Scientist: The target is a thioredoxin domain-containing protein, with this sequence: MQVHLYSSSFCGACTATRAVIDQAAALVSNVDITEVNVAVHPEAAERADITATPTVVIENTAGEQVFRAEGVPTINQVLTSLALAL

The starting binder is a nanobody: QVQLVETGGGLVQPGGSLRLSCAASGFTASLYIMGWARQVPGKGLEWVSYIDSDGFTFYQSSVKGRFTISRDNAKSTVYLQMNSLKPEDTAVYYCARIVISLSSLGRLRLGKYWGQGTQVTVSS

A model of the two together, with the target as the first chain:
């Protein structure tokens, strides 16, 4: 299961989102978390069609997206998405 | 007993539209995550869209912008509006009730109840 957090510097919502993702990852095994700063890696943000931060994308092991949202997700949304990625 | 009955499938031309309905009975559908999955010929089952109890929606990238999931809680019905249909959207579409549980060992489980499915064929 892969969790991608697209973030920017000086972003309180990104900090809150990181906390939610970390909380979910503490409850669930085999979660790979990758954070991409969109200013540092604009090419990666463009390939993923990122237009706002934070954006959270969760993929199954086959690389299919099961979650994508802008803003701070809830813990339940993240856990739901991880279950769908199984 | 939980029942999910899909309707609204059929044959449609490329670029056309269909609206799928999923009539839910035997449970309070508004309390559950409800979704649509499809079985594309020659491929496995894939998630298309889901809607959670708070109204959050998700769409597979291949259908985003073309498909819209919604629910009418008074009718216990979930809809999938499918616009700009393409031949690759040809599949059997299943409505699902999704239940998530977390074991004491930290393992997620996905409980799924499926309907019978409805055929959507996009062909010229």
């Amino acid at each position: 299961m892969q969790v991608h957090l697209y973030s920017s510097s000086f972003c309180g919502a990104c900090t809150a989102t990181r906390a939610v993702i970390d909380q979910a990852a503490a409850l669930v095994s085999n979660v790979d978390i990758t954070e991409v700063n969109v200013a540092v890696h604009p090419e990666a943000a463009e390939r993923a069609d990122i237009t706002a931060t934070p954006t959270v994308v969760i993929e199954n092991t086959a690389g299919e997206q099961v979650f994508r949202a802008e803003g701070v997700p809830t813990i339940n949304q993240v856990l739901t998405s991880l279950a769908l990625a199984l | 007993q939980v029942q999910l009955v899909e309707t609204g499938g059929g044959l449609v031309q490329p670029g056309g539209s269909l609206r799928l309905s999923c009539a839910a009975s035997g449970f309070t559908a508004s309390l559950y995550i409800m979704g649509w999955a499809r079985q594309v010929p020659g491929k496995g089952l894939e998630w298309v869209s889901y809607i959670d109890s708070d109204g959050f929606t998700f769409y597979q990238s291949s259908v985003k912008g073309r498909f819209t999931i919604s629910r009418d809680n008074a009718k216990s019905t979930v809809y999938l509006q499918m616009n700009s249909l393409k031949p690759e959207d040809t599949a059997v579409y299943y409505c699902a009730r999704i239940v998530i549980s977390l074991s004491s060992l930290g393992r997620l489980r996905l409980g799924k109840y499926w309907g019978q499915g409805t055929q959507v064929t996009v062909s010229s």

Where does it sit?

Colleague: Mainly against the target helix carrying Gln77, Thr80, Ala83 and Leu84, flanked by the strand from Val66 to Ala69 and the region around Leu27, Val28 and Ser29. Numbering is sequential along each chain and follows no antibody scheme. All structures and outcomes here are computed predictions, not experimental measurements.

Scientist: What does the substitution L108K do in CDR3?

Colleague: It makes the nanobody less likely to bind, by the model. Leu108 rests against target Val28, Leu82 and Ala83, and with lysine there is no reliable pose. A charged side chain probably suits that nonpolar patch poorly.

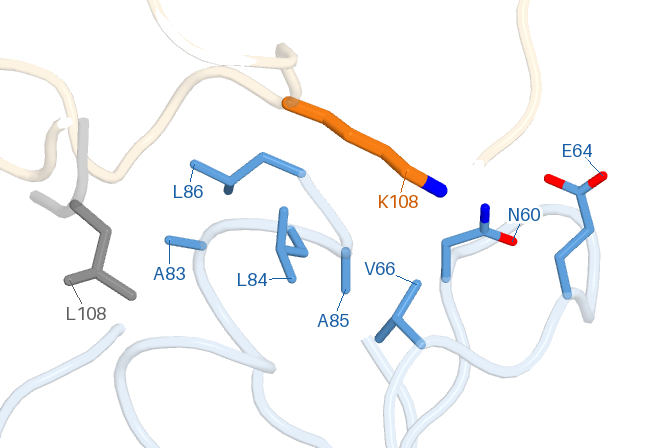
L108K overlaid on the earlier pose, with the old side chain gray, the new one orange and target residues, including Val66, Ala83 and Leu84, blue. Here and below, any dashes link polar atoms that lie close in one sampled model; a bond that most other predictions lack is treated as absent in the text.

Scientist: And L108E/L110Y, in the same loop?

Colleague: The model rates this pair less likely to bind than the start. Together the leucines cover target Val28 and Leu82 to Leu84, whereas the variant cannot be placed with confidence. Either glutamate's charge or tyrosine's bulk could be responsible.

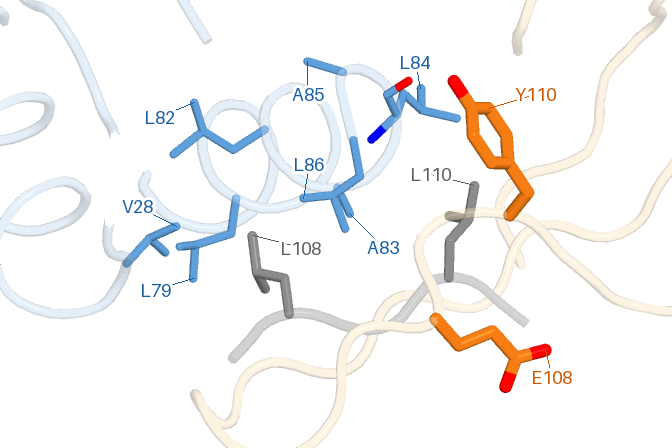
L108E/L110Y on the earlier pose, with target Val28, Leu82, Ala83 and Leu84.

Scientist: What about I33D/L102G, in CDR1 and CDR3?

Colleague: Binding is predicted to be less likely. Binder Ile33 leans on target Thr80, and Leu102 grazes target Leu27. The variant's pose is uncertain; burying an aspartate may be costly, or glycine may loosen the loop.

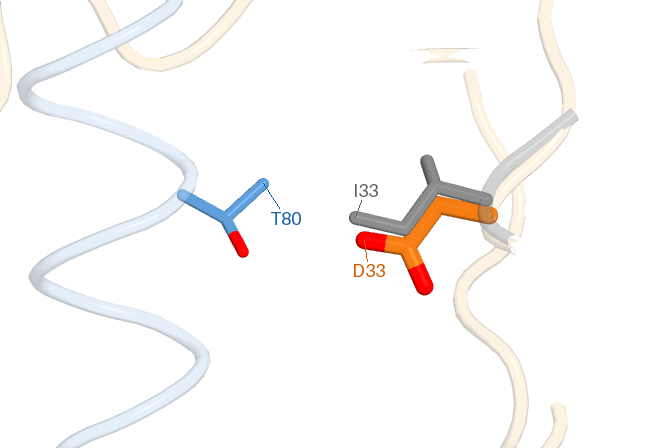
I33D on the earlier pose, beside target Thr80.

Scientist: How does Y50K/L110V fare, in CDR2 and CDR3?

Colleague: It is less likely to bind, by the model, so the start remains the best design so far. Tyr50 hydrogen-bonds to the backbone of target Val66 and lies against Leu84, while binder Leu110 meets Ala83 and Leu84. No dependable pose emerges. Lysine may replace the tyrosine's ring and hydroxyl poorly, but the two substitutions cannot be separated here.

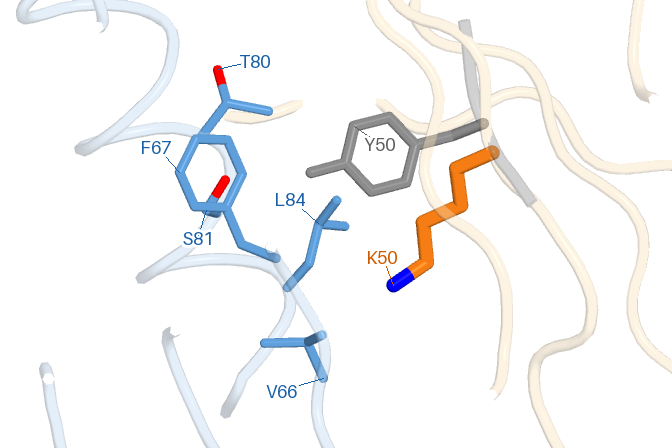
Y50K with target Val66, Phe67, Thr80 and Leu84.

Scientist: What happens with S103D in CDR3?

Colleague: The design becomes more likely to bind, by the model, and Asp103 is carried forward. Neither serine nor aspartate keeps a steady hold on the target, and binder Ile100 loses its contact with target Ala83. The contacts do not explain the gain.

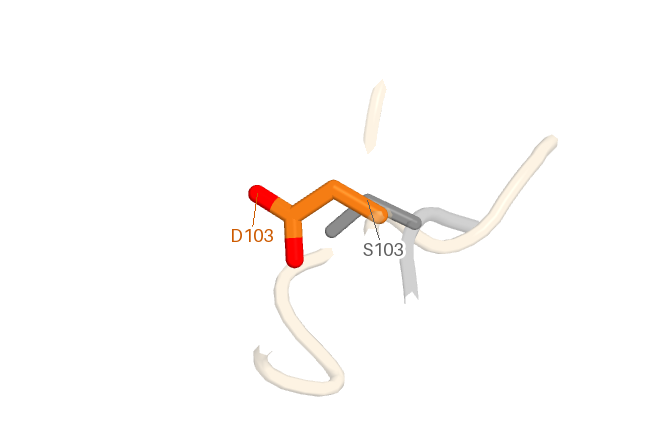
S103D, with no target residue near enough to draw.

Scientist: On that background, what does G106L do in CDR3?

Colleague: It leaves the design far less likely to bind in the prediction. Gly106 only brushes target Leu27, yet the leucine variant has no trustworthy pose. The loop may need glycine's small size or its unusual backbone freedom.

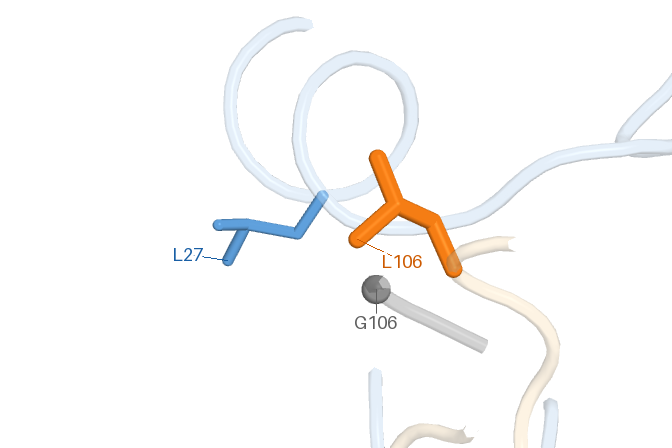
G106L beside target Leu27.

Scientist: And D52L in CDR2?

Colleague: Less likely to bind, by the model. Asp52 hardly reaches target Gln77, whereas leucine packs against it. Binder Ile100 regains target Ala83, Gly106 forms hydrogen bonds with target Ser29, and binder Glu46 no longer sits near the like charge of target Glu64. These changes look favorable, so they leave the outcome unexplained.

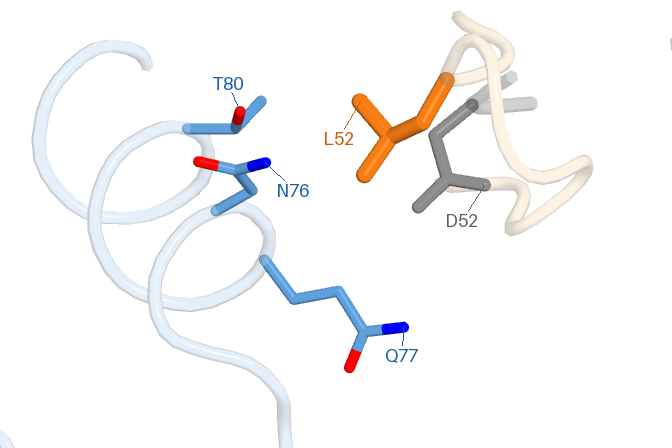
D52L with target Asn76, Gln77 and Thr80.

Scientist: What comes of F56L/L102T, in CDR2 and CDR3?

Colleague: The model makes binding far less likely and settles on no clear pose. Phe56 spans target Phe67, Ala69 and Gln77, and in the best design so far Leu102 rests on target Leu27. Losing the aromatic bridge between strand and helix could matter, as could the shorter, more polar threonine.

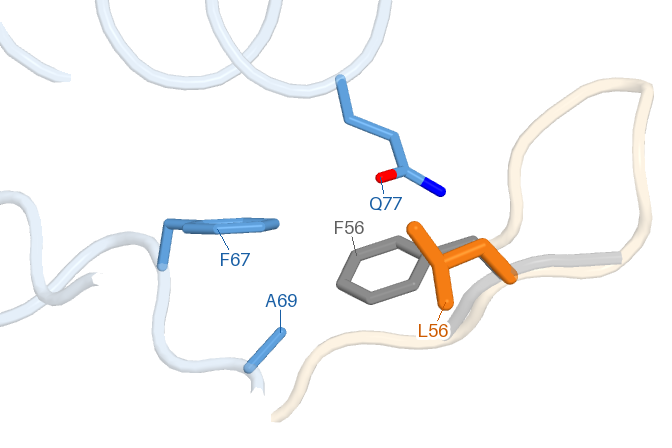
F56L on the earlier pose, with target Phe67, Ala69 and Gln77.

Scientist: How about R107W/L110V, both in CDR3?

Colleague: This pair is more likely to bind, by the model, and both join Asp103 in the best design so far. Arg107 merely skims target Ser29, while tryptophan lies across Leu27, Val28 and Ser29, a largely nonpolar edge that plausibly suits a broad ring. Binder Val110 keeps target Ala83 and trades Leu84 for Leu86. The backbone of binder Trp47 also gains a hydrogen bond to target Glu64, and Ile100 returns to target Ala83. This step alone cannot divide the credit.

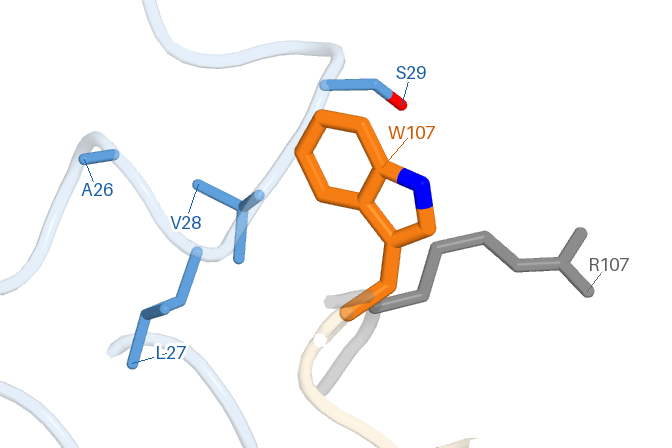
R107W with target Ala26, Leu27, Val28 and Ser29.

Scientist: What does M34E do in CDR1?

Colleague: Predicted binding becomes less likely. Neither residue contacts the target consistently, but the interface shifts. Binder Leu31 gains target Asn76 and Thr80, and Ile33 gains target Leu84, while Tyr50 loses target Thr80 and Leu108 loses target Leu27 and Leu82. This position usually points into a nanobody's core, so a charge there may disturb the support for the loops.

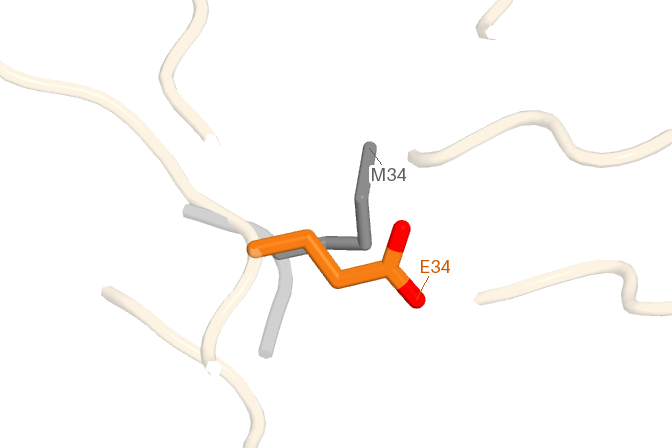
M34E, with no target residue close enough to show.

Scientist: And D52Y in CDR2?

Colleague: That variant is far less likely to bind, according to the model. Asp52 lightly touches target Asn76 and Gln77. Tyrosine packs against Gln77 and Thr80 and hydrogen-bonds to Ser81, but binder Tyr50 loses Thr80. Since leucine also adds contact and fares worse, the position may prefer a small or acidic residue.

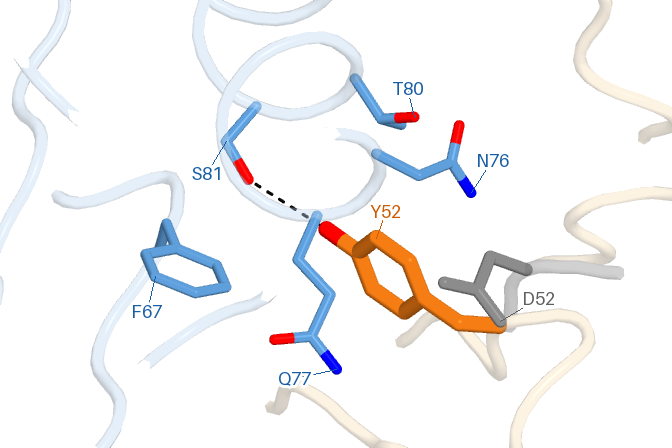
D52Y with target Gln77, Thr80 and Ser81.

Scientist: What about F58T/I98V, in CDR2 and CDR3?

Colleague: By the model, it is far less likely to bind. Phe58 lies along target Gln65, Val66 and Phe67, and Ile98 meets target Leu84. The variant has no reliable placement. Both substitutions remove nonpolar surface, and either might undermine the fit.

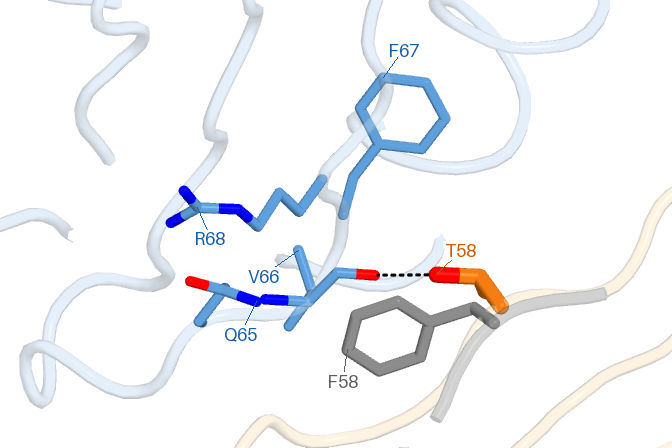
F58T with target Gln65, Val66, Phe67 and Arg68.

Scientist: And F58Y alone?

Colleague: It comes out less likely to bind in the model. The ring leaves target Gln65, Val66 and Phe67 for Thr80 and Leu84. Binder Trp47 moves onto target Val66, losing Leu84 and its hydrogen bond to Glu64. New contacts, from binder Asp54 to target Asn76 and binder Leu102 to target Leu27, apparently do not compensate. Perhaps the added hydroxyl does not fit against the strand.

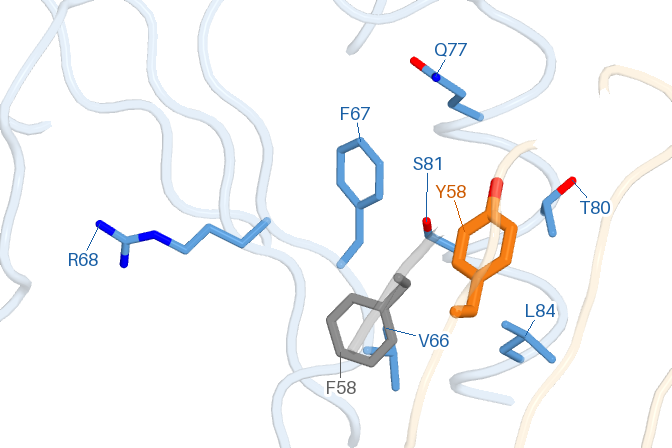
F58Y with target Val66, Phe67, Thr80 and Leu84.

Scientist: How does G106S fare in CDR3?

Colleague: Binding is far less likely, by the model. Glycine's glancing contact with target Leu27 gives way to an uncertain pose. With even serine poorly tolerated, as leucine is, the loop probably needs a turn or a tight fit that favors glycine.

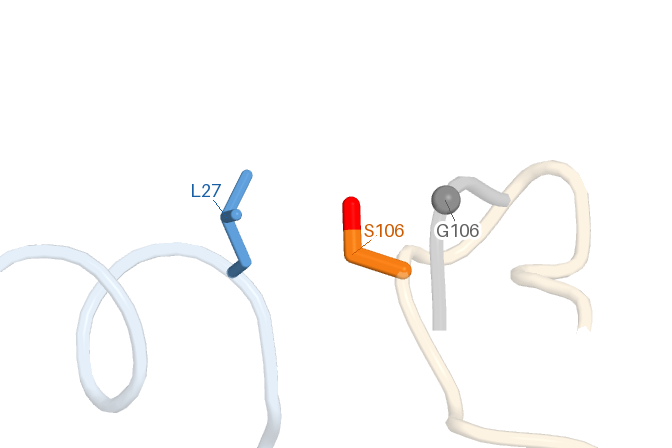
G106S beside target Leu27.

Scientist: What does I98P do near the start of CDR3?

Colleague: The model finds it far less likely to bind. Ile98 presses on target Leu84, and the proline variant cannot be positioned confidently. Proline restricts the backbone and lacks an amide hydrogen, so it may distort the loop's base as well as remove packing.

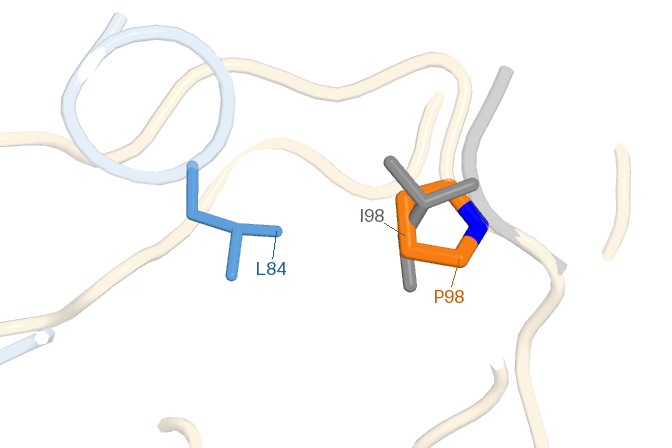
I98P on the earlier pose, beside target Leu84.

Scientist: And I100V, further along that loop?

Colleague: This design is more likely to bind, by the model, and Val100 is kept. Isoleucine touches target Thr80 and Ala83, and valine only Ala83. Meanwhile binder Leu108 gains target Leu79, and Val110 loses target Leu86. Trimming one carbon may let the loop settle better against the helix.

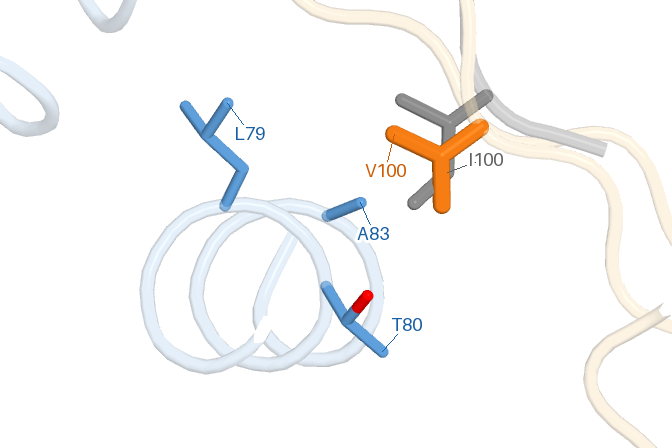
I100V with target Leu79, Thr80 and Ala83.

Scientist: What happens with L102A/G106P in CDR3?

Colleague: The pair is predicted to be far less likely to bind. Both original residues only graze target Leu27, and the variant yields no convincing pose. That fits a need for glycine at 106, although the alanine may contribute.

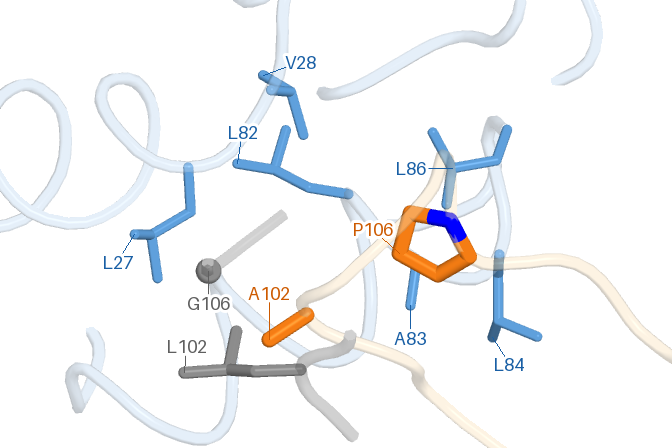
L102A/G106P on the earlier pose, with target Leu27, Val28, Leu82 and Ala83.

Scientist: What about W107R, restoring the starting residue?

Colleague: It makes binding far less likely, by the model. Tryptophan's contacts with target Leu27, Val28 and Ser29 disappear, and arginine finds no lasting partner. Binder Leu108 also loses its backbone hydrogen bond with target Leu27 and its packing against Leu27 and Leu79. This step isolates Trp107 and suggests that it both covers the target and steadies its neighbor.

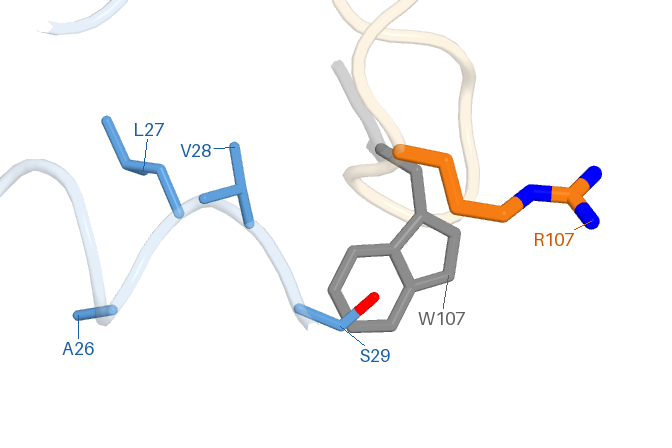
W107R with target Ala26, Leu27, Val28 and Ser29.

Scientist: And K112F, also in CDR3?

Colleague: The model rates it more likely to bind, and it is carried forward. Lys112 has no stable target contact, whereas phenylalanine reaches target Leu84. The ring probably extends the nonpolar cover that binder Trp47, Tyr50 and Ile98 give that leucine.

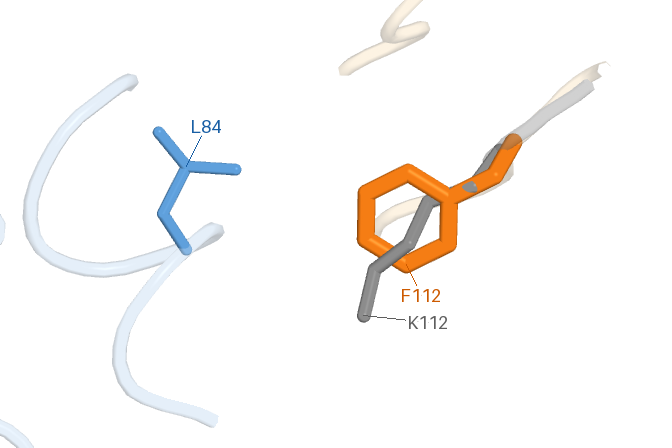
K112F beside target Leu84.

Scientist: Which design is best overall?

Colleague: The one carrying I100V/S103D/R107W/L110V/K112F. By the model it is far more likely to bind than the start, and its interface is confidently predicted. Its sequence is: QVQLVETGGGLVQPGGSLRLSCAASGFTASLYIMGWARQVPGKGLEWVSYIDSDGFTFYQSSVKGRFTISRDNAKSTVYLQMNSLKPEDTAVYYCARIVVSLDSLGWLRVGFYWGQGTQVTVSS

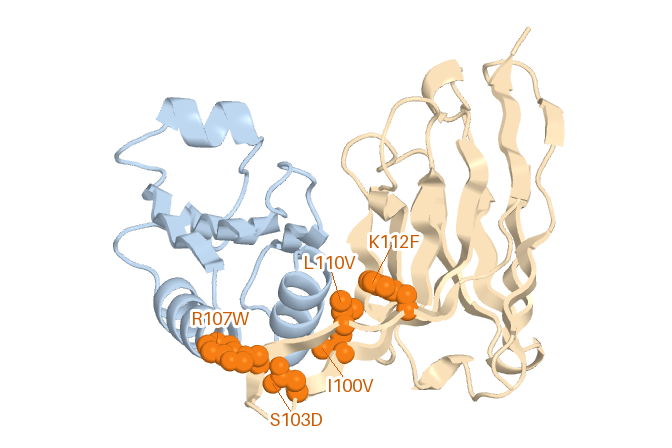
The whole final complex, with the target pale blue, the binder pale orange and side chains that differ from the start as orange spheres.

Scientist: What does this target want from a binder?

Colleague: The predictions favor closely fitted nonpolar cover over its helix. Binder Trp47, Tyr50, Ile98 and Phe112 surround target Leu84, the compact Val100 and Val110 meet target Ala83, and Ile33 and Tyr50 cover target Thr80. Along the target's strand, they favor phenylalanines at binder positions 56 and 58, with Tyr50 hydrogen-bonding to the backbone of target Val66. On the other flank, they favor the broad ring of Trp107 over target Leu27 to Ser29, and Leu108 reaching between that edge and the helix. Several of these residues change only in pairs, and Trp47 never changes, so their individual weight is uncertain.

The predictions also favor Met34, Asp52, Asp103 and Gly106 in the binder, despite little or no target contact. They disfavor charge at 107 or 108, a hydroxyl on the ring at 58, proline at 98, leucine or tyrosine at 52, and replacing Gly106. Extra contact alone is not enough: the designs they favor keep the aromatic residues on the strand while fitting CDR3 against the helix and the edge beside it.